Student: Which surface does this 68-residue minibinder cover on its target, a MarR-family DNA-binding transcriptional regulator from Micrococcales?

Target: MTQPRWLDQEQQRHWRSLLEGCWSLFEALGRDLEEAAELSMNEYEVLVRLSESEDRALRMSALADQVVSSRSRLTHTVRRMESAGLVERRTSCDDGRGVDCVLTDAGYDRLVAAAPAHVESVRRRLVDVLTPEQLTAVGEAFERVTLELEADHQDE

Starting binder: MTQDEIVEKAVRYLTEEGDTFVAGFIAAYFGANPDIPAEETLEKARRPVKTFLGSDAEDDFIAAFYNQ

Computed backbone of the complex, before any changes:
Amino acid sequence: MTQPRWLDQEQQRHWRSLLEGCWSLFEALGRDLEEAAELSMNEYEVLVRLSESEDRALRMSALADQVVSSRSRLTHTVRRMESAGLVERRTSCDDGRGVDCVLTDAGYDRLVAAAPAHVESVRRRLVDVLTPEQLTAVGEAFERVTLELEADHQDE
Amino acid sequence: MTQDEIVEKAVRYLTEEGDTFVAGFIAAYFGANPDIPAEETLEKARRPVKTFLGSDAEDDFIAAFYNQ
């Protein structure tokens, strides 16, 4: 019977710190954003993804691939944002079957207005809490993790 | 219900909804923290649902948990 390669005591401690840290950090960022800009983290994520895309638009399926929520939950979020005038849904011009989510000028302005408060929150909760060496180590570590995960996807 | 039973129910619901990232995160968190009491488990599990999926998703999660 093959035994798992268990984490040792130090590895387990770091794993727990990573999970606790991610949990607490993103919760605090979400509260700060909602207080400062009246946006939830998932709404802000949608605005960012659209603003970074060509013509400030993405097919709903492509947007779903770029956010952590399921397609059905994303549709609910987009509906709320559309009612608030931040985005619009349109039938895709390419094949007439897909639905595009398009960032409105009002949505872009909302993102630009929110961004300074979000940056200040990230500094307060993470960047200014760490030493430059710690921040560099975290960034390089997750860059390696991301690269390895991308390689696994290409082999599937 | 035990911690394991609560977590399994939560993870099953989220997985069936297609929320595999949040399901995996909850499973990893409680797997790393087996000493969390059962009576605290649901209240802790709902927090990443709200954080990553929003308040509407959290409400649905809680409603589904109690309507089985």
């Amino acid at each position: 019977m093959t035994q798992p390669r268990w984490l040792d005591q130090e590895q387990q401690r770091h794993w727990r710190s990573l999970l606790e840290g991610c949990w607490s950090l993103f919760e605090a960022l979400g509260r700060d954003l909602e207080e400062a800009a009246e946006l939830s983290m998932n709404e802000y994520e949608v605005l960012v993804r659209l603003s970074e895309s060509e013509d400030r638009a993405l097919r709903m399926s492509a947007l779903a691939d770029q956010v952590v929520s399921s397609r059905s939950r994303l549709t609910h979020t987009v509906r709320r944002m559309e009612s608030a005038g931040l985005v619009e849904r349109r039938t895709s011009c390419d094949d007439g079957r897909g639905v595009d989510c398009v960032l409105t000028d009002a949505g872009y302005d909302r993102l630009v207005a929110a961004a300074p408060a979000h940056v200040e929150s990230v500094r307060r909760r993470l960047v200014d809490v760490l030493t430059p060496e710690q921040l560099t180590a975290v960034g390089e570590a997750f860059e390696r993790v991301t690269l390895e995960l991308e390689a696994d996807h290409q082999d599937e | 219900m035990t911690q394991d039973e609560i977590v399994e129910k939560a993870v099953r619901y989220l997985t069936e909804e297609g929320d595999t990232f949040v399901a995996g995160f909850i499973a990893a968190y409680f797997g790393a923290n087996p000493d969390i009491p059962a009576e605290e488990t649901l209240e802790k599990a709902r927090r990443p649902v709200k954080t990553f999926l929003g308040s509407d998703a959290e409400d649905d999660f809680i409603a589904a948990f109690y309507n089985q």

Tutor: It covers a helical face bearing target Leu19, Trp23, Phe26 and Glu27, the loop from Val68 to Ser70, and nearby Arg73 and Arg80. All structures and outcomes here come from computational prediction rather than measurement.

Student: Does A28R with P48E weaken or strengthen the binder's grip? The alanine rests on target Leu19, the proline on target Trp23.

Tutor: It weakens the predicted grip greatly, and no reliable pose emerges. Long charged side chains probably suit this hydrophobic patch poorly, though neither replacement can be blamed alone.

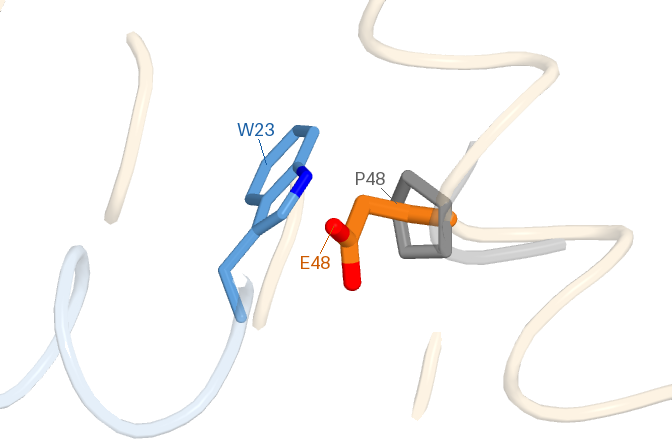
P48E overlaid on the earlier pose near target Trp23, with the old side chain gray, the new one orange and target residues blue. Throughout, dashed lines are the polar contacts of just the one model drawn; the description keeps to bonds found in a majority of the models.

Student: Are F21V, R47V and D56S together neutral? The phenylalanine touches target Val68, while the arginine and aspartate form salt bridges with target Glu27 and Arg80.

Tutor: No, they're predicted to be detrimental. The valines keep touching the same partners, but the serine only grazes target Arg80. Both salt bridges disappear, a plausible cause.

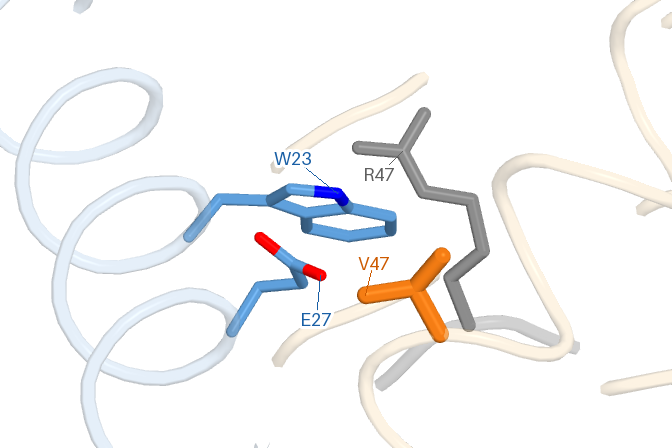
R47V beside target Trp23 and Glu27.

Student: Can a mutant with F21K and L53K out-bind the starting design? The phenylalanine meets target Val68, and the leucine lies against target Ser69 and Arg73.

Tutor: No, it's predicted to fall far short, with no dependable placement. The lysines may sacrifice hydrophobic packing while bringing positive charge near target Arg73.

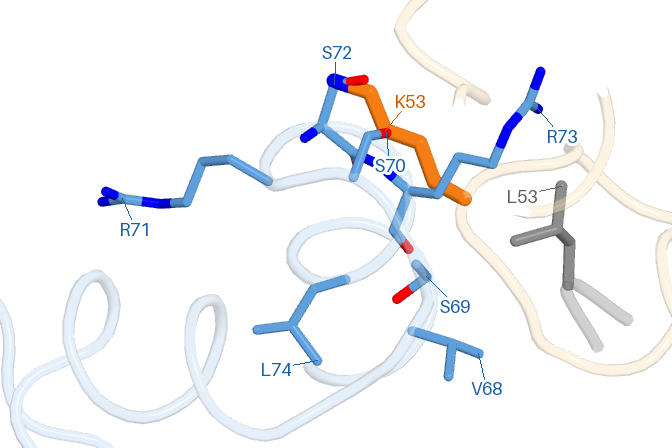
L53K overlaid on the earlier pose, with target Val68 through Leu74.

Student: Sort F52S as stronger, weaker or unchanged. This ring sits against target Phe26 and Val68.

Tutor: Much weaker, by prediction, and the binding arrangement becomes uncertain. A small polar serine presumably cannot fill the space between those hydrophobic residues.

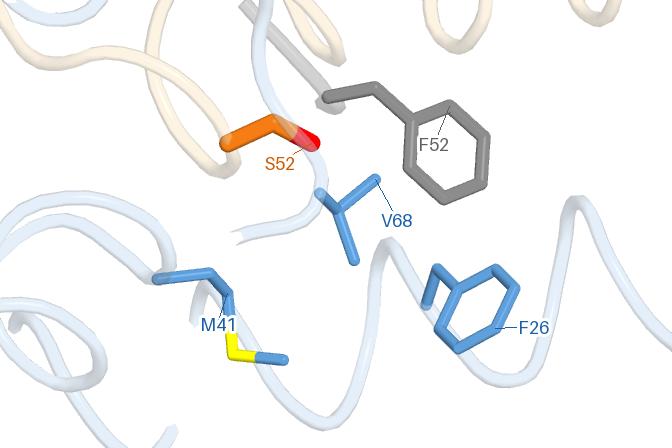
F52S with target Phe26, Met41 and Val68.

Student: Do F25Y and N33H loosen or tighten the grip? The phenylalanine contacts target Trp23, and the loop asparagine just brushes target Arg16 and Glu20.

Tutor: They loosen the modelled grip sharply, leaving no trustworthy pose. Burying tyrosine's hydroxyl could be costly, but the histidine may also contribute.

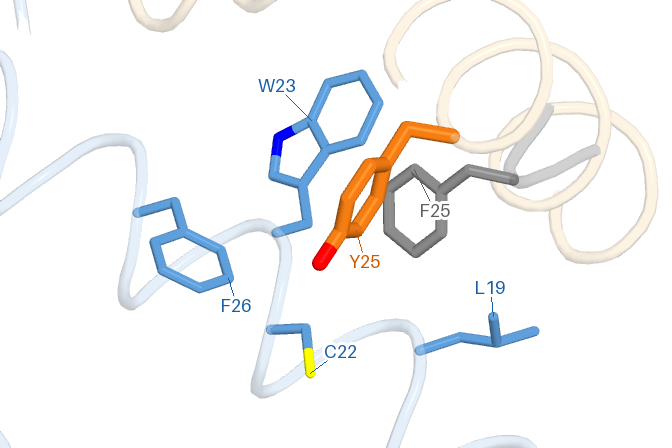
F25Y among target Leu19, Cys22, Trp23 and Phe26.

Student: Is A57V neutral for binding? This fourth-helix alanine lies against target Arg73.

Tutor: No, it's computed to be harmful. Valine keeps that contact, but binder Leu53 loses it. Binder Phe52 leaves target Val68 and gains a backbone hydrogen bond to target Asn42. The extra bulk seems to shift neighbouring packing.

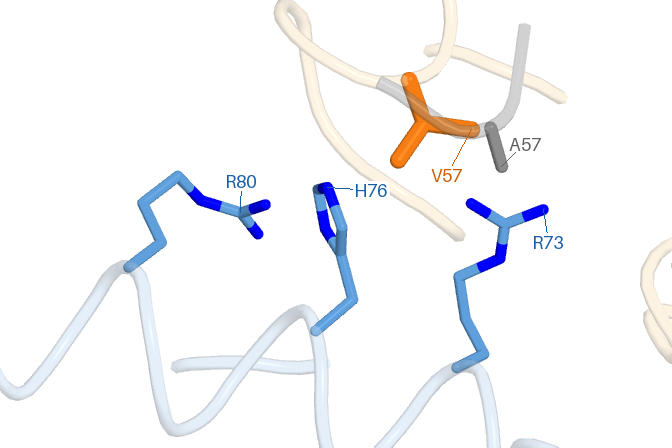
A57V with target Arg73, His76 and Arg80.

Student: Can E17Y out-bind the starting design? This first-helix glutamate hardly reaches target Ser70 and Arg73.

Tutor: No, its predicted binding falls short. Tyrosine does settle against target Arg73, so the contacts don't explain the loss.

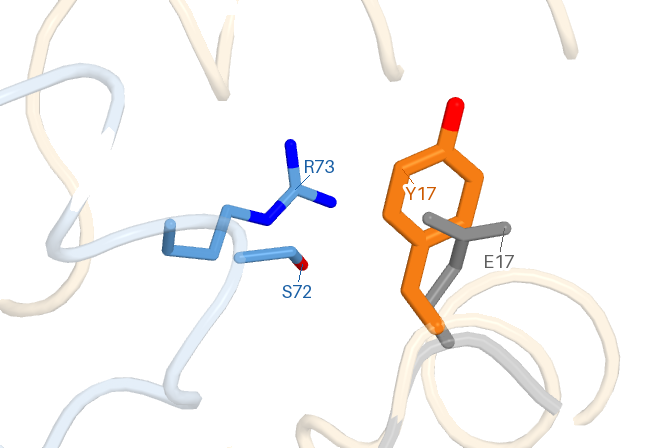
E17Y near target Ser72 and Arg73.

Student: Where do E17A, F25L and R47Q together belong: stronger, weaker or unchanged? The glutamate skims target Ser70 and Arg73, the phenylalanine meets target Trp23, and the arginine pairs with target Glu27.

Tutor: Far weaker, in the prediction. Alanine stays marginal, leucine still touches target Trp23, and glutamine hydrogen-bonds to that tryptophan while contacting target Glu27. Losing an aromatic ring and a salt bridge may outweigh the new bond.

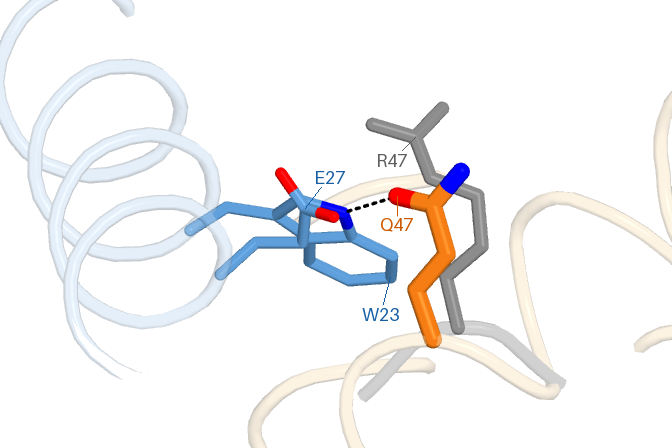
R47Q beside target Trp23 and Glu27.

Student: Do F25A, R47L and G54H weaken or strengthen the hold? The first two positions contact target Trp23 and Glu27, and the loop glycine scarcely meets target Asn42.

Tutor: They weaken the expected hold severely, and no convincing complex forms. Removing the ring and the charge could account for it, as could crowding where glycine sat.

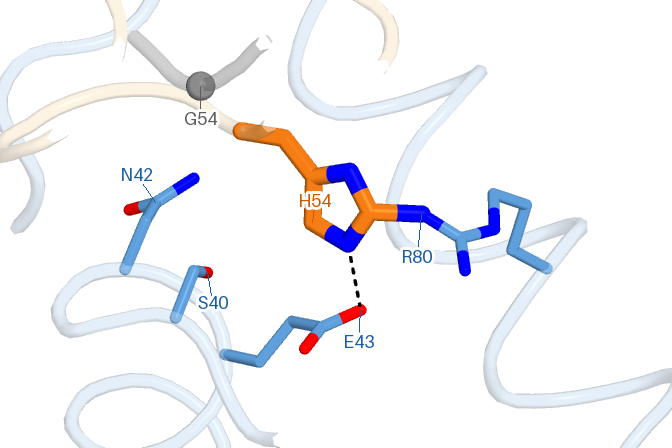
G54H with target Ser40, Asn42, Glu43 and Arg80.

Student: Is combining I6V, D19E and I62R neutral? Neither isoleucine steadily touches the target. The loop aspartate hydrogen-bonds to target Ser70 and forms a salt bridge with target Arg73.

Tutor: No, it's predicted to be beneficial, and this mutant becomes the current lead. Binder Glu19 keeps the hydrogen bonds, while binder Asp60 takes over the bridge. Binder Phe30 and Lys44 now reach target Trp23, and binder Leu53 leaves target Arg73. Glutamate's longer reach may allow better seating, but its effect isn't isolated.

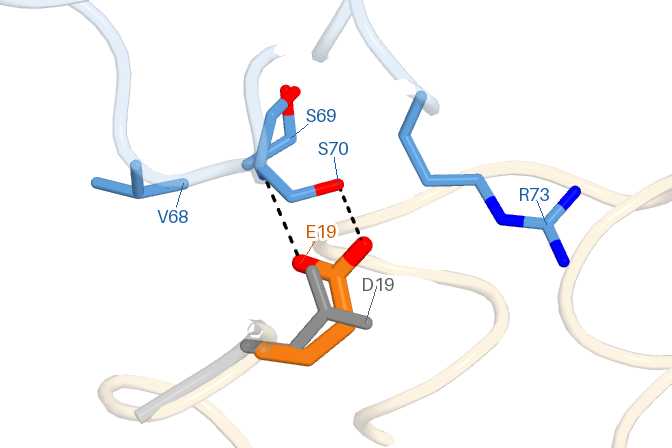
D19E with target Val68, Ser69, Ser70 and Arg73.

Student: Can P48M out-bind the current lead? This third-helix proline rests on target Trp23.

Tutor: Yes, it's predicted to, and the replacement is kept. Methionine holds that contact, binder Phe52 joins it, and binder Glu19 bridges to target Arg73, although some packing elsewhere is lost, including binder Phe30's. A flexible hydrophobic chain probably fits the tryptophan well, and removing proline may steady the helix.

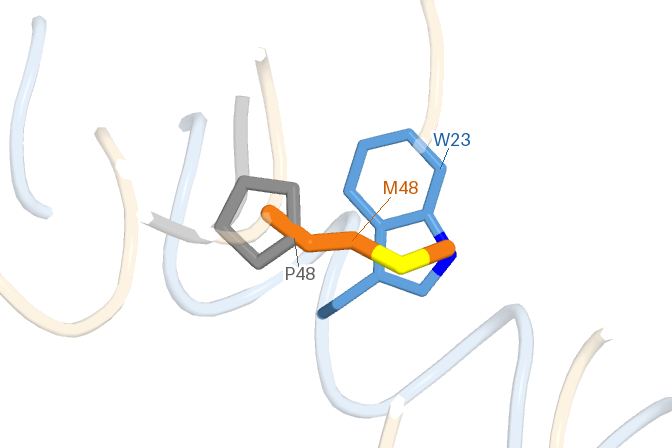
P48M beside target Trp23.

Student: Sort L53Y as stronger, weaker or unchanged. The leucine now touches target Ser69 and makes a backbone hydrogen bond to target Asn42.

Tutor: Weaker, as modelled. Tyrosine lies against target Asn42 and Arg73, with a backbone hydrogen bond to target Arg80. Farther off, binder Tyr29 loses its hydrogen bond to target Glu20, suggesting that the larger ring shifts the interface.

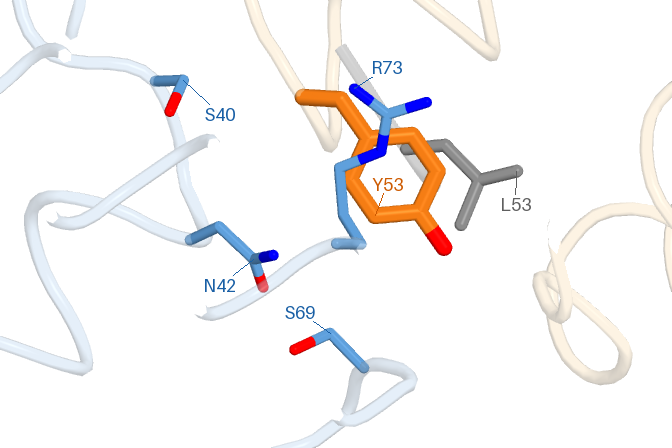
L53Y with target Ser40, Asn42, Ser69 and Arg73.

Student: Do E19K, A28S and F52I loosen or tighten the grip? The glutamate engages target Ser70 and Arg73, the alanine target Leu19, and the phenylalanine target Trp23 and Phe26.

Tutor: They loosen the predicted grip drastically, with no credible pose. Charge reversal beside target Arg73 and poorer hydrophobic packing are both plausible causes.

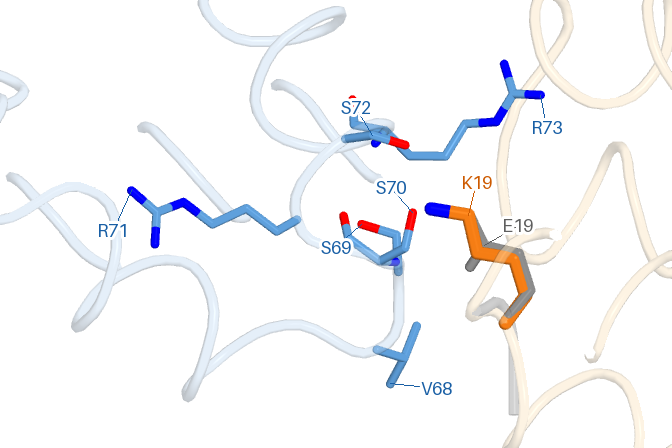
E19K overlaid on the earlier pose, with target Val68 through Arg73.

Student: Are F21L, T51A and D56K neutral together? The phenylalanine contacts target Val68, the threonine target Phe26 and Glu27, and the aspartate pairs with target Arg80.

Tutor: No, they're computed to be very detrimental, leaving the placement unresolved. Lysine may repel that arginine, while the two smaller side chains may leave gaps.

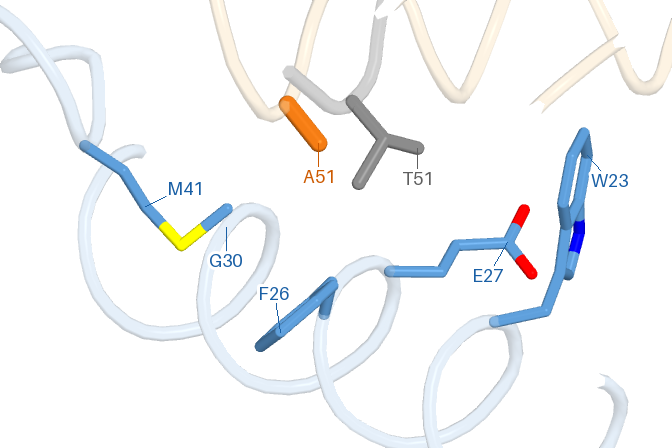
T51A near target Trp23, Phe26 and Glu27.

Student: Can a mutant with E19I, F21L and R47Y out-bind the current lead? The glutamate holds target Ser70 and Arg73, the phenylalanine target Val68, and the arginine target Trp23 and Glu27.

Tutor: No, it's expected to fall far short, and its pose is unreliable. Neither isoleucine nor tyrosine can preserve the salt bridges, which probably contributes.

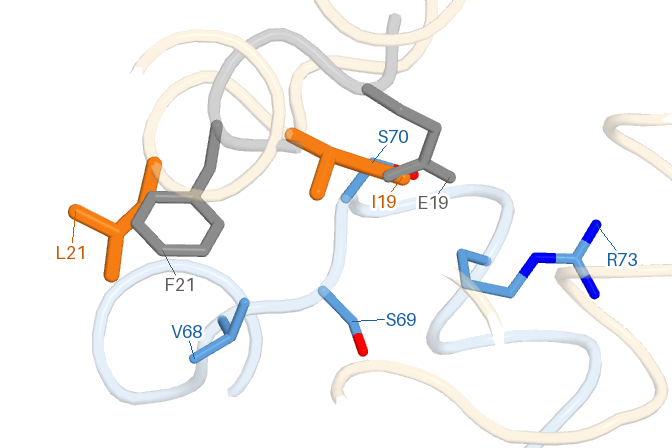
E19I and F21L with target Val68, Ser69, Ser70 and Arg73.

Student: Which bin takes Q3R with E43R: stronger, weaker or unchanged? These residues, in the first and third helices, make no lasting target contact.

Tutor: Stronger, by prediction, so both are kept. Neither arginine steadily touches the target. Binder Thr51 gains a hydrogen bond to target Trp23, and binder Tyr29 leaves target Leu19. Any effect seems indirect, and the contacts don't establish its cause.

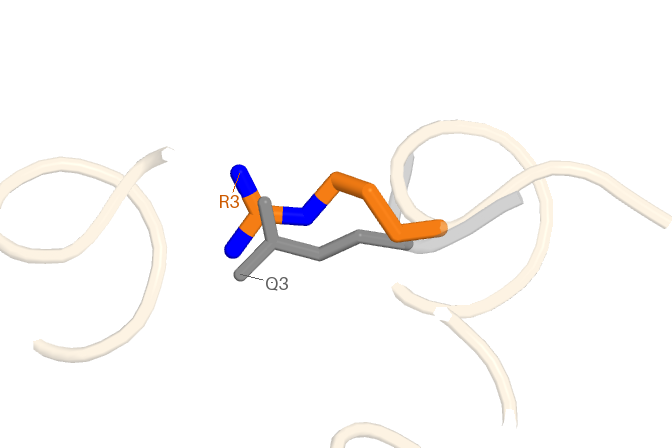
Q3R, with no target residue close enough to draw.

Student: Which design is best overall?

Tutor: The one carrying Q3R, I6V, D19E, E43R, P48M and I62R, with a confidently modelled interface and far better predicted binding than the start.

Final binder: MTRDEVVEKAVRYLTEEGETFVAGFIAAYFGANPDIPAEETLRKARRMVKTFLGSDAEDDFRAAFYNQ

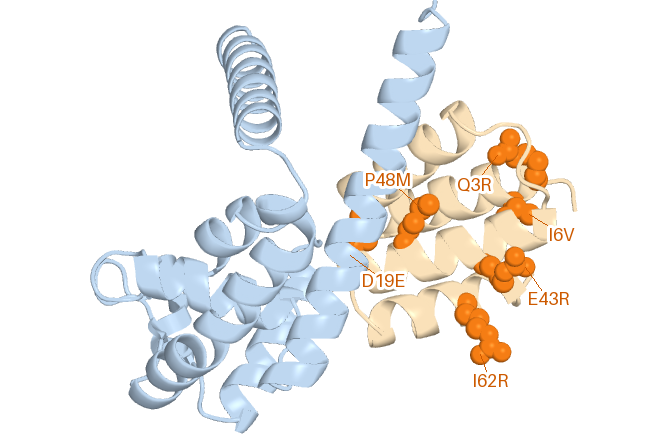
The final complex, with the target pale blue, the binder pale orange and side chains differing from the start as orange spheres.

Student: What does this target want from a binder?

Tutor: The predictions favor a hydrophobic centre over target Leu19, Trp23, Phe26 and Val68. The binder supplies aromatic Phe21, Phe25, Tyr29 and Phe52, small Ala28, flexible Met48 and hydrogen-bonding Thr51. Of these, single replacements support Met48 and Phe52 most directly.

Around that centre, they favor complementary charges: binder Glu19 at target Ser70 and Arg73, binder Asp60 at target Arg73, binder Asp56 at target Arg80, and binder Arg47 at target Glu27. They disfavor bulkier replacements for binder Glu17, Leu53 and Ala57. Judging mostly from combined replacements, they also favor keeping new polar or charged groups out of the centre and leaving the salt bridges intact.